Refining a nanobody against a PilZ domain-containing protein

The target is a PilZ domain-containing protein from Acidobacteriaceae, possibly one domain of a longer chain.

Target sequence: MQKFEYRSPRFPVDLPVHLTVQSATVTGRCREISKEGMKLELPKPMAAGSRGTVSMIYQDQTLEVSVRVAHAGNMHGLKFLYESDKERLAVARLVSALATPQNRLGPVLLS

The binder is a nanobody of 113 residues.

Starting sequence: DVQLVESGGGLVQPGGSLRLSCAASESSFSRHLMAWYRQGPGEQRELVAVIFSSGLIHYADSVKGRFTISRDNAKNMVYLLMSNLRPEDTAVYYCNRDSGDPWGQGTQVTVSS

Predicted starting complex, target first:
């Protein structure tokens, strides 16, 4: 039986991003982000199933989060693995900042 | 638990240099990003520099070309070399892991005008 799945809001973005897989790092652009994952433009294809780490910054918010490549194509779809509460908080902070696009957010919002 | 201890601040004339150090107590230091933040009088804390676990580095525009972040994973240390200091660099400087709790006491940098 197939159930309807609610999808979190998706935010179109254009942010530099680094993806590190097996100690090799590529630089790309993040084109879309939600609380479940992101879509990346990468200079070279990455195999689906690959696990790695995404690094990016938005305003004063830093993000370093574990990911899995869910599909490869014109855009690479990545799923956040959420292996720690810090990763959940970092993604939550970044998504919150995108939902209210002010120039800066103070660190007190998530402490 | 992680404890963060900043040191190396002080009073310096404009154009001078300082090197800040941060000692981190933890078992997985190399797997975390480390960052320097600063907070001036009456200001919000702002990002200065970050070094990711991959070794990638980012600087705030206001310090680019003047500050250098580095890390020593064997010693659990993070450094901030500050050159060509200006009065607006006056602040308490904090190192931090993953941009979250806990925060250390910070180290005061004062650039006399």
């Amino acid at each position: 039986m197939q159930k309807f799945e609610y999808r979190s809001p998706r935010f179109p973005v254009d942010l530099p991003v680094h993806l590190t897989v097996q100690s090799a790092t590529v630089t790309g652009r993040c084109r879309e982000i939600s609380k479940e994952g992101m879509k990346l433009e990468l200079p070279k294809p990455m195999a689906a199933g690959s696990r790695g780490t995404v690094s990016m910054i938005y305003q004063d918010q830093t993000l370093e989060v574990s990911v899995r490549v869910a599909h490869a194509g014109n855009m690479h779809g990545l799923k956040f693995l959420y292996e720690s509460d810090k990763e959940r908080l970092a993604v939550a902070r970044l998504v919150s900042a995108l939902a209210t696009p002010q120039n800066r957010l103070g660190p007190v919002l998530l402490s | 638990d992680v404890q963060l201890v900043e040191s190396g601040g002080g009073l310096v004339q404009p154009g001078g240099s300082l090197r800040l150090s941060c000692a981190a107590s933890e078992s997985s230091f190399s797997r975390h990003l480390m960052a320097w933040y600063r907070q001036g009088p009456g200001e919000q804390r702002e990002l200065v520099a970050v070094i990711f676990s991959s070794g990638l580095i980012h600087y705030a525009d206001s310090v680019k070309g003047r500050f250098t972040i580095s890390r020593d994973n064997a010693k659990n240390m993070v450094y901030l070399l500050m050159s060509n200091l200006r009065p607006e660099d006056t602040a308490v400087y904090y190192c931090n892991r993953d941009s979250g709790d806990p925060w250390g006491q910070g180290t005061q940098v004062t650039v006399s005008s």

The target's site spans strands bearing H18, S55, I57, T62 and E64, a loop bearing D60, and a helix bearing K86. Both chains are numbered sequentially, without an antibody numbering scheme. The structures here are computed, so every binding effect is a prediction rather than a measurement. Mutations are all in the binder, and each mutant is compared with the parent sequence, the best design so far.

What's the binding outcome of S28->N?

Prediction: No meaningful shift. Neither serine nor asparagine at this CDR1 position makes steady contact with the target, and the parent sequence stays.

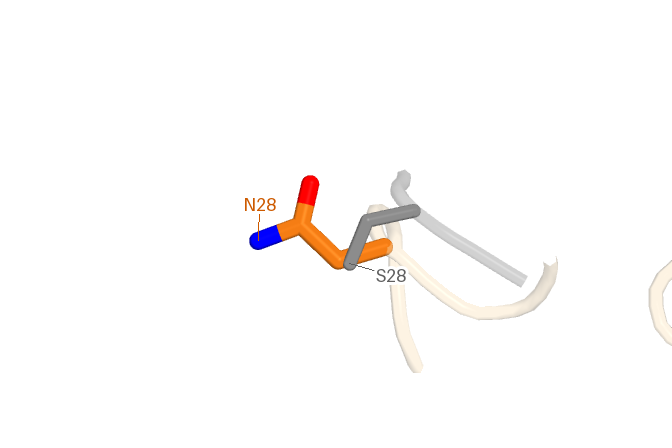
S28->N, with no target residue near enough to draw; close-ups show old side chains in gray, new ones in orange and target residues in blue. In every panel, a dashed line is a polar contact in that particular model; the description keeps to bonds found in a majority of the models.

Does V50->I + S99->T reduce how well the binder holds onto the target?

Prediction: Yes, the hold is greatly reduced. In the parent, V50 in CDR2 rests against the target's I57 and T62, while S99 in CDR3 hydrogen-bonds to T62. Each mutation adds just a methyl group, yet the mutant has no reliable modeled placement. Crowding is possible, but neither change can be singled out.

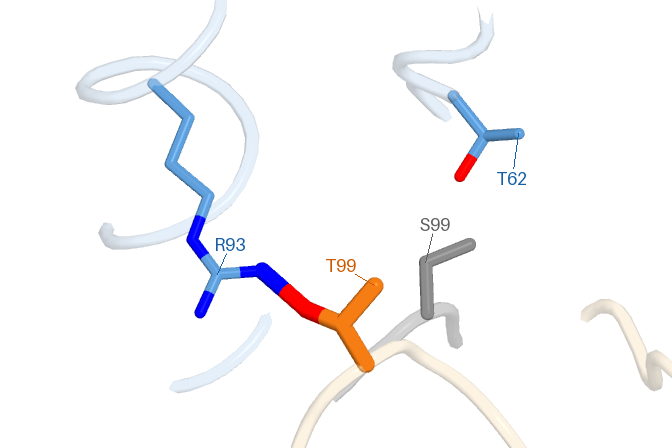
S99->T beside target residues T62 and R93.

Is the V50->M + D101->Q mutant expected to keep, gain or lose binding?

Prediction: Likely to lose a great deal. No convincing complex emerges. Methionine puts a longer chain where valine meets the target's I57 and T62, while glutamine removes a CDR3 charge that only grazes the target's K86. This pair alone cannot separate the effects.

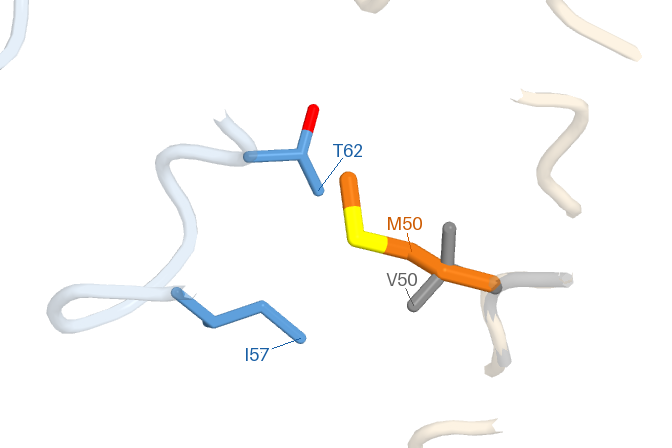
V50->M near target I57 and T62, with the mutant overlaid on the parent's pose.

Can you tell me whether F52->K + D98->L improves or worsens binding?

Prediction: Worsens it sharply. The parent's F52 in CDR2 lies across the target's S55, I57 and E64. Its D98 in CDR3 touches K86, though it also sits near the like-charged E64. The mutant gives up both the aromatic ring and the acid, and its docking becomes too uncertain to apportion blame.

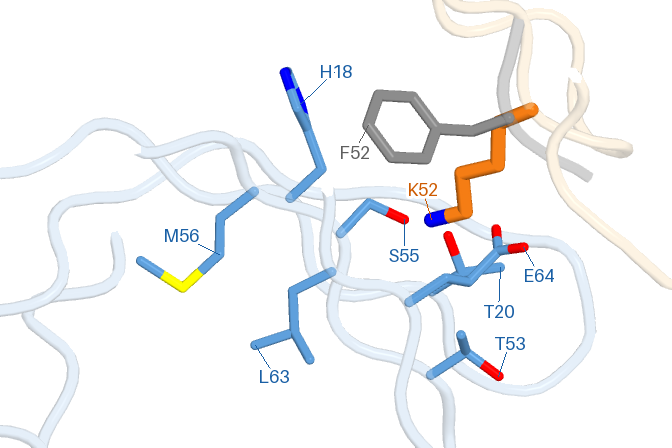
F52->K overlaid on the parent's pose, with target H18, T20, T53, S55, M56, L63 and E64.

Does D101->Q on its own damage the interface?

Prediction: No, it likely benefits binding. The aspartate only brushes the target's K86 and the glutamine has no steady contact, so contacts do not explain the gain. The result does point to V50->M as the problem in the earlier pair. D101->Q joins the parent sequence.

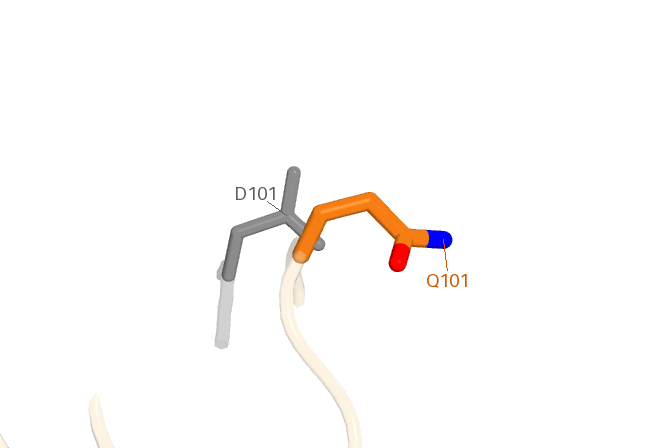
D101->Q, with the earlier binder overlaid on the mutant's pose and no target residue near enough to draw.

What happens to binding with L33->M + H58->Y?

Prediction: A large reduction. In the parent, L33 in CDR1 nestles against the target's T62 and E64, with a backbone hydrogen bond to E64, and H58 in CDR2 leans on I57. A longer chain or a larger ring could upset this fit, but the mutant cannot be placed with confidence and the cause stays open.

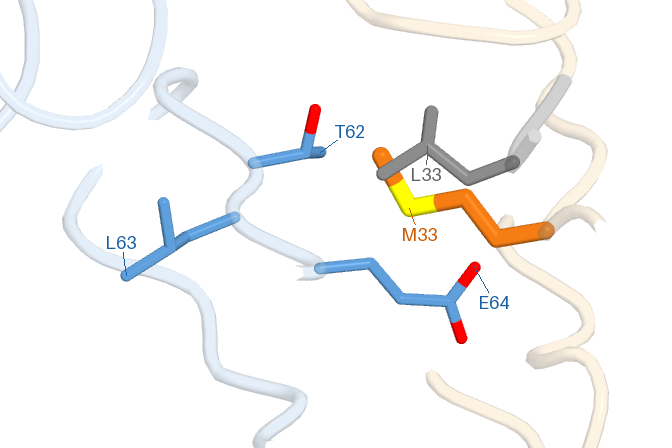
L33->M beside target T62, L63 and E64.

Does L56->I loosen the binder's hold?

Prediction: No, the hold becomes firmer. Leucine at this CDR2 position touches the target's H18, and isoleucine touches T25 as well. Branching closer to the backbone may seat it better on this strand surface, though the added contact need not be the whole reason. L56->I is carried forward.

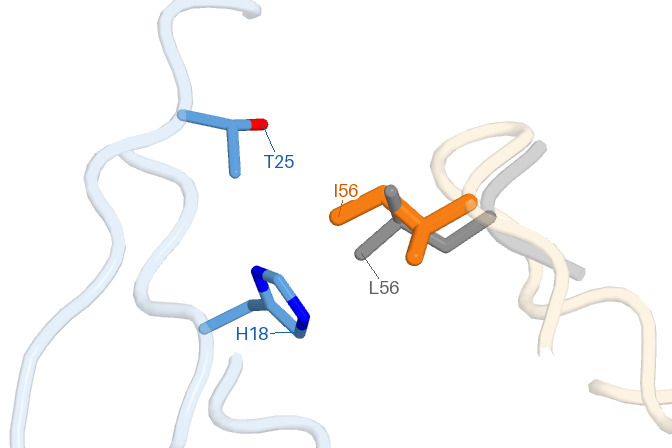
L56->I beside target H18 and T25.

Should the F52->W mutant keep, gain or lose binding?

Prediction: Likely to lose binding. Tryptophan retains phenylalanine's contacts with the target's S55, I57 and E64, reaches M56, and hydrogen-bonds to the backbone of L63. Those additions do not account for a loss. The larger ring may simply fit less comfortably, so F52 stays.

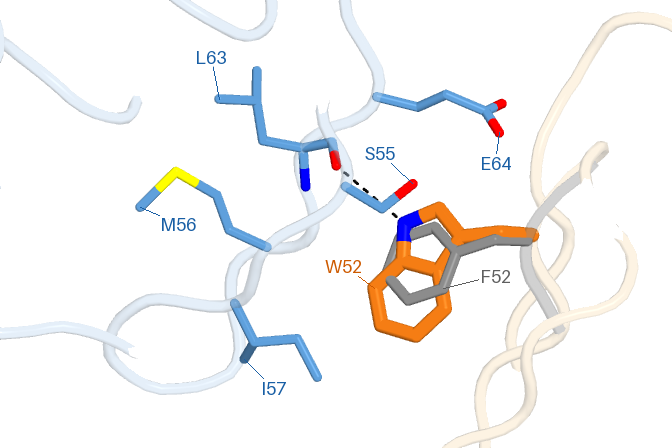
F52->W with target S55, M56, I57, L63 and E64.

Does F52->L improve or worsen binding?

Prediction: Worsens it greatly. No dependable binding arrangement is found. Leucine is hydrophobic too, but it lacks the flat face that phenylalanine lays over the target's S55, I57 and E64, which suggests that shape matters here as well as hydrophobicity.

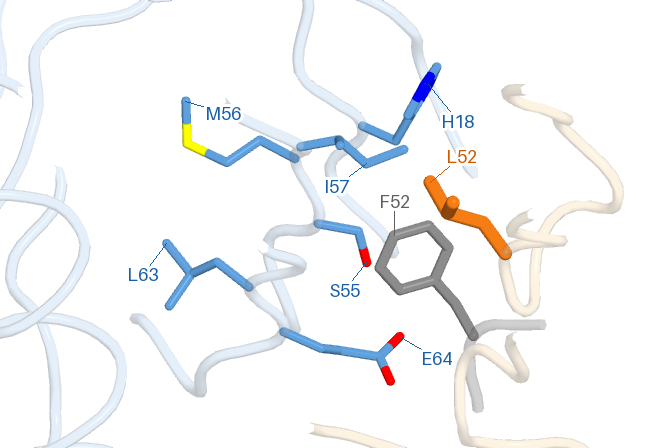
F52->L with target H18, S55, M56, I57, L63 and E64.

Would you be able to tell me whether V50->A damages the interface?

Prediction: Yes, binding likely suffers. In the current parent, valine presses against the target's T62, which alanine scarcely reaches. Trimming the side chain probably leaves a gap, so V50 is retained.

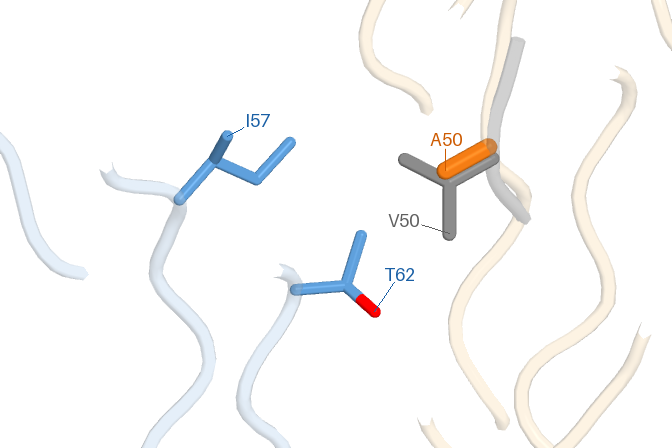
V50->A near target I57 and T62.

What's the binding outcome of L33->K + S99->V?

Prediction: An improvement. Lysine keeps leucine's contacts with the target's T62 and E64, including the backbone hydrogen bond, and adds a hydrogen bond to T62 and contact with L63. S99, which in this parent hydrogen-bonds to the target's Q61, becomes a valine lying against L89, A90 and R93 on the helix, a plausible home for a small nonpolar group.

Elsewhere, the binder's framework Y37 gains a hydrogen bond to the backbone of target D60, its S54 meets T20, and its R97 no longer sits near the like-charged K86. The credit cannot be divided between the mutations, and both enter the parent sequence.

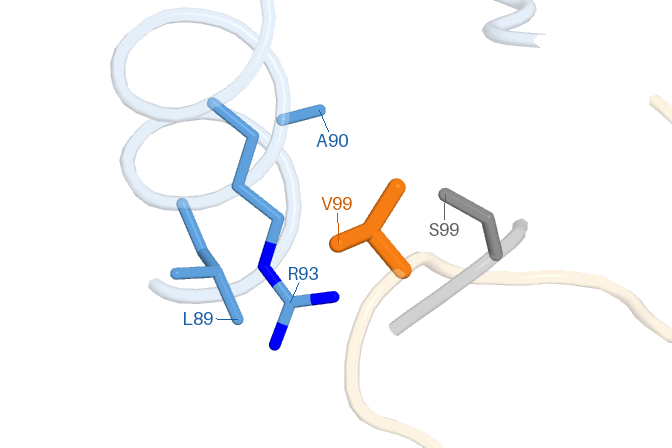
S99->V with target L89, A90 and R93, the earlier binder overlaid on the mutant's pose.

Does V99->K weaken the hold on the target?

Prediction: Yes, the hold is reduced. Lysine trades valine's helix contacts for a salt bridge with the target's D60, and the binder's D98 leaves K86 to pair with R93. The binder also loses a backbone hydrogen bond between its L47 and D60, and the contact between its S54 and T20. The new charge pairs apparently cannot repay these losses, so V99 stays.

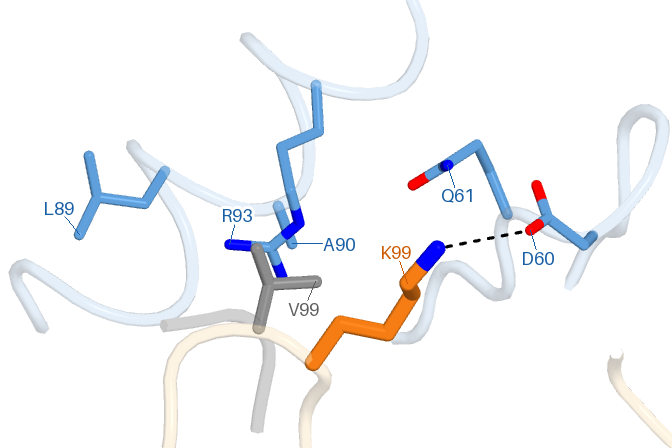
V99->K with target D60, Q61, L89, A90 and R93.

Is the K33->Y mutant expected to keep, gain or lose binding?

Prediction: Likely to lose binding. Tyrosine still touches the target's T62 and E64 and keeps the backbone bond, but lacks lysine's hydrogen bond to T62 and contact with L63. The binder's L47 and V50 also part from T62, and its Y37 loses the bond to D60. A rigid ring may push these neighbors away where a flexible chain fits.

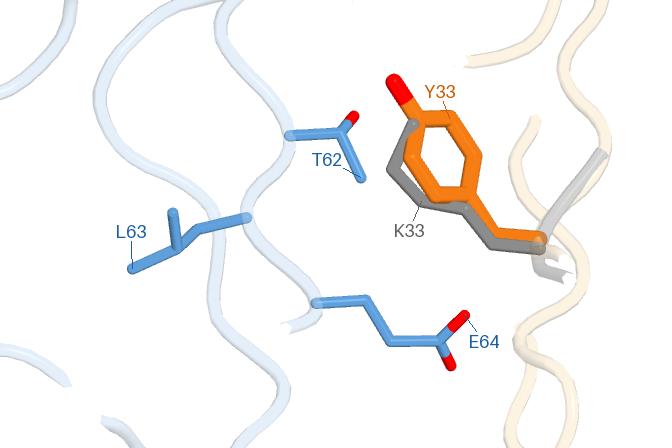
K33->Y beside target T62, L63 and E64.

Can you tell me whether K33->S + I56->L helps or hurts binding?

Prediction: Hurts it badly. Of lysine's interactions, serine keeps only the backbone hydrogen bond to the target's E64, and the binder's S54 loses T20. Leucine at 56 now touches both H18 and T25, so that reach is not unique to isoleucine. The contacts implicate the short serine, but the mutant also undoes a previously favorable change, and both may contribute.

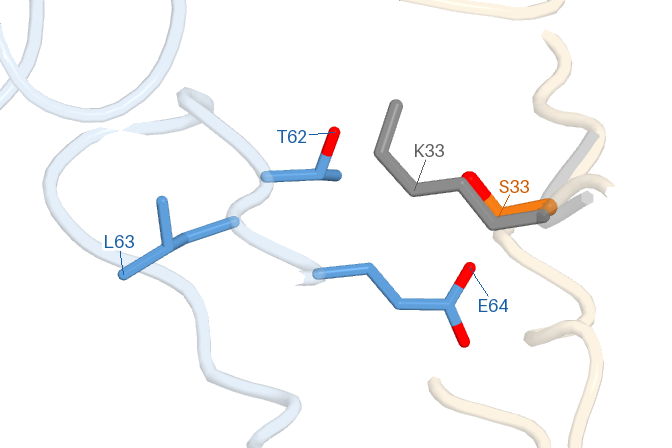
K33->S beside target T62, L63 and E64.

Does F52->Y damage the interface?

Prediction: Yes, binding likely suffers severely. Tyrosine adds only a hydroxyl to the ring lying on the target's S55, I57 and E64, yet no trustworthy complex results. There may be no room or partner for a polar group at the ring's tip, although contacts cannot confirm this.

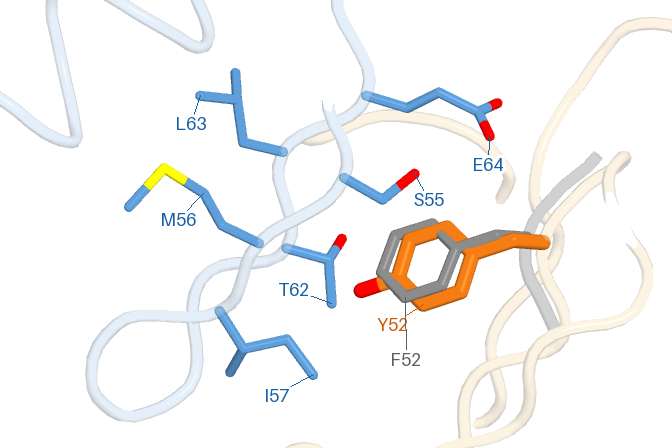
F52->Y overlaid on the parent's pose, with target S55, M56, I57, T62, L63 and E64.

How does binding respond to K33->R?

Prediction: No meaningful shift. Arginine preserves lysine's hydrogen bonds and packing with the target's T62 and E64, though it misses L63. The binder's D98 gains a salt bridge with the target's K86, while its R97 comes near that same positive charge, perhaps offsetting the gain. Either long, basic side chain seems to suit this spot, and the parent keeps K33.

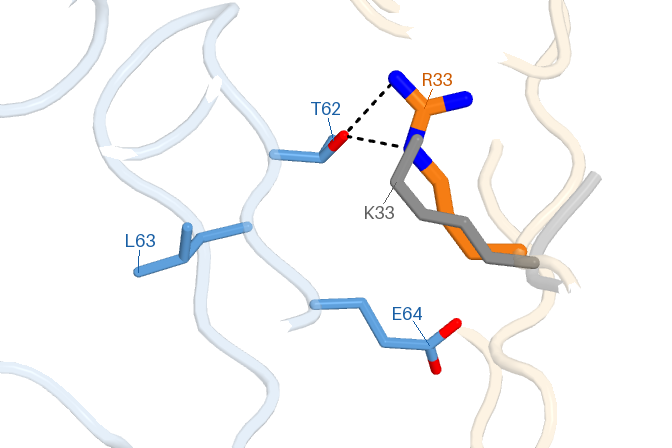
K33->R beside target T62, L63 and E64.

I hope you don't mind my asking, but does V50->Y reduce the binder's hold?

Prediction: Yes, the hold is drastically reduced. Swapping the compact valine that touches the target's T62 for a bulky ring leaves the binder without a credible placement. Together with the other mutants at 50, this suggests a space sized closely to valine.

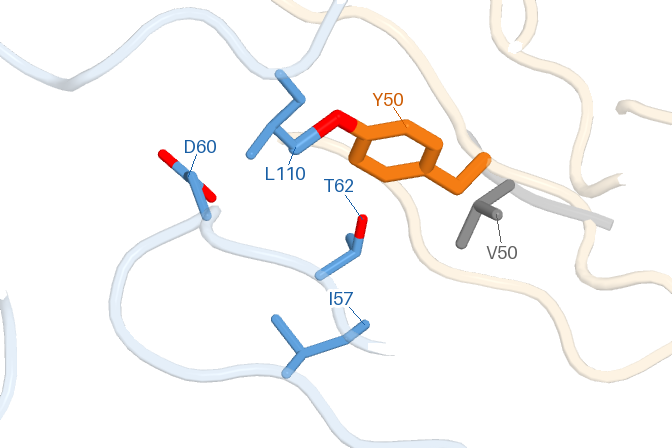
V50->Y with target I57, D60, T62 and L110.

Is the S54->G mutant likely to keep, gain or lose binding?

Prediction: Likely to keep it. Serine in CDR2 touches the target's T20, whereas glycine only skims E64. The binder's D98 and R97 again approach the target's K86, one as a salt bridge and the other as a like charge. The T20 contact appears dispensable, and the parent sequence is unchanged.

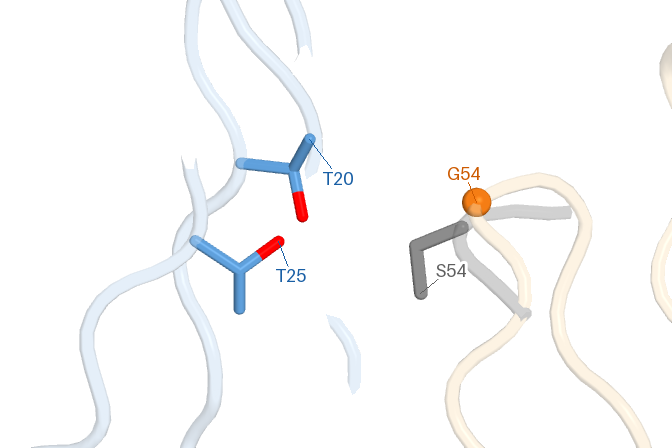
S54->G near target T20 and T25.

The best design overall carries L33->K + L56->I + S99->V + D101->Q. It is predicted to bind far better than the starting nanobody, with a confidently modeled interface.

Final sequence: DVQLVESGGGLVQPGGSLRLSCAASESSFSRHKMAWYRQGPGEQRELVAVIFSSGIIHYADSVKGRFTISRDNAKNMVYLLMSNLRPEDTAVYYCNRDVGQPWGQGTQVTVSS

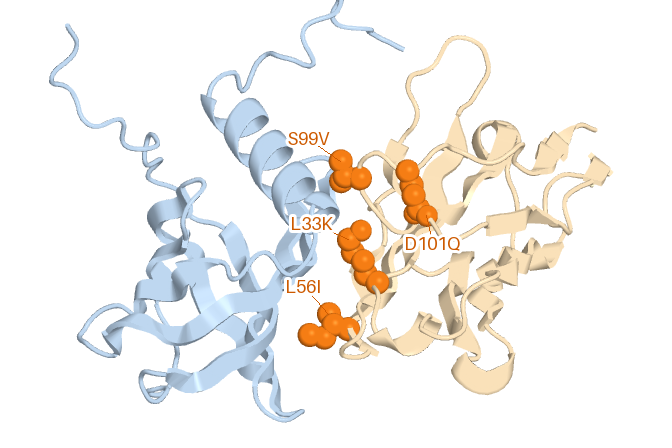
The whole final complex, with the target in pale blue, the binder in pale orange and side chains that differ from the start as orange spheres.

What does this target want from a binder?

The predictions favor a close fit around the target's I57, T62 and E64. On the binder, that means phenylalanine at 52, valine at 50, and a long, basic side chain at 33, lysine or arginine, that can hydrogen-bond to T62. Around this core, the binder's S53 hydrogen-bonds to E64, H58 rests on I57, and framework residues Y37 and L47 hold the D60 loop, though none of these is mutated alone.

Toward the edges, the predictions favor isoleucine at binder position 56 against the target's H18 and T25, and a small nonpolar residue such as valine at 99 against L89, A90 and R93, with the neighboring D98 touching K86. Neutral glutamine is preferred to aspartate at 101, while 28 and 54 tolerate the changes tried.

The predictions argue against shrinking or enlarging V50, replacing F52 even with another aromatic residue, and putting tyrosine or probably serine at 33. They also discourage trading the helix contact at 99 for a salt bridge, since added polar contacts can come with weaker predicted binding when the surrounding fit is disturbed.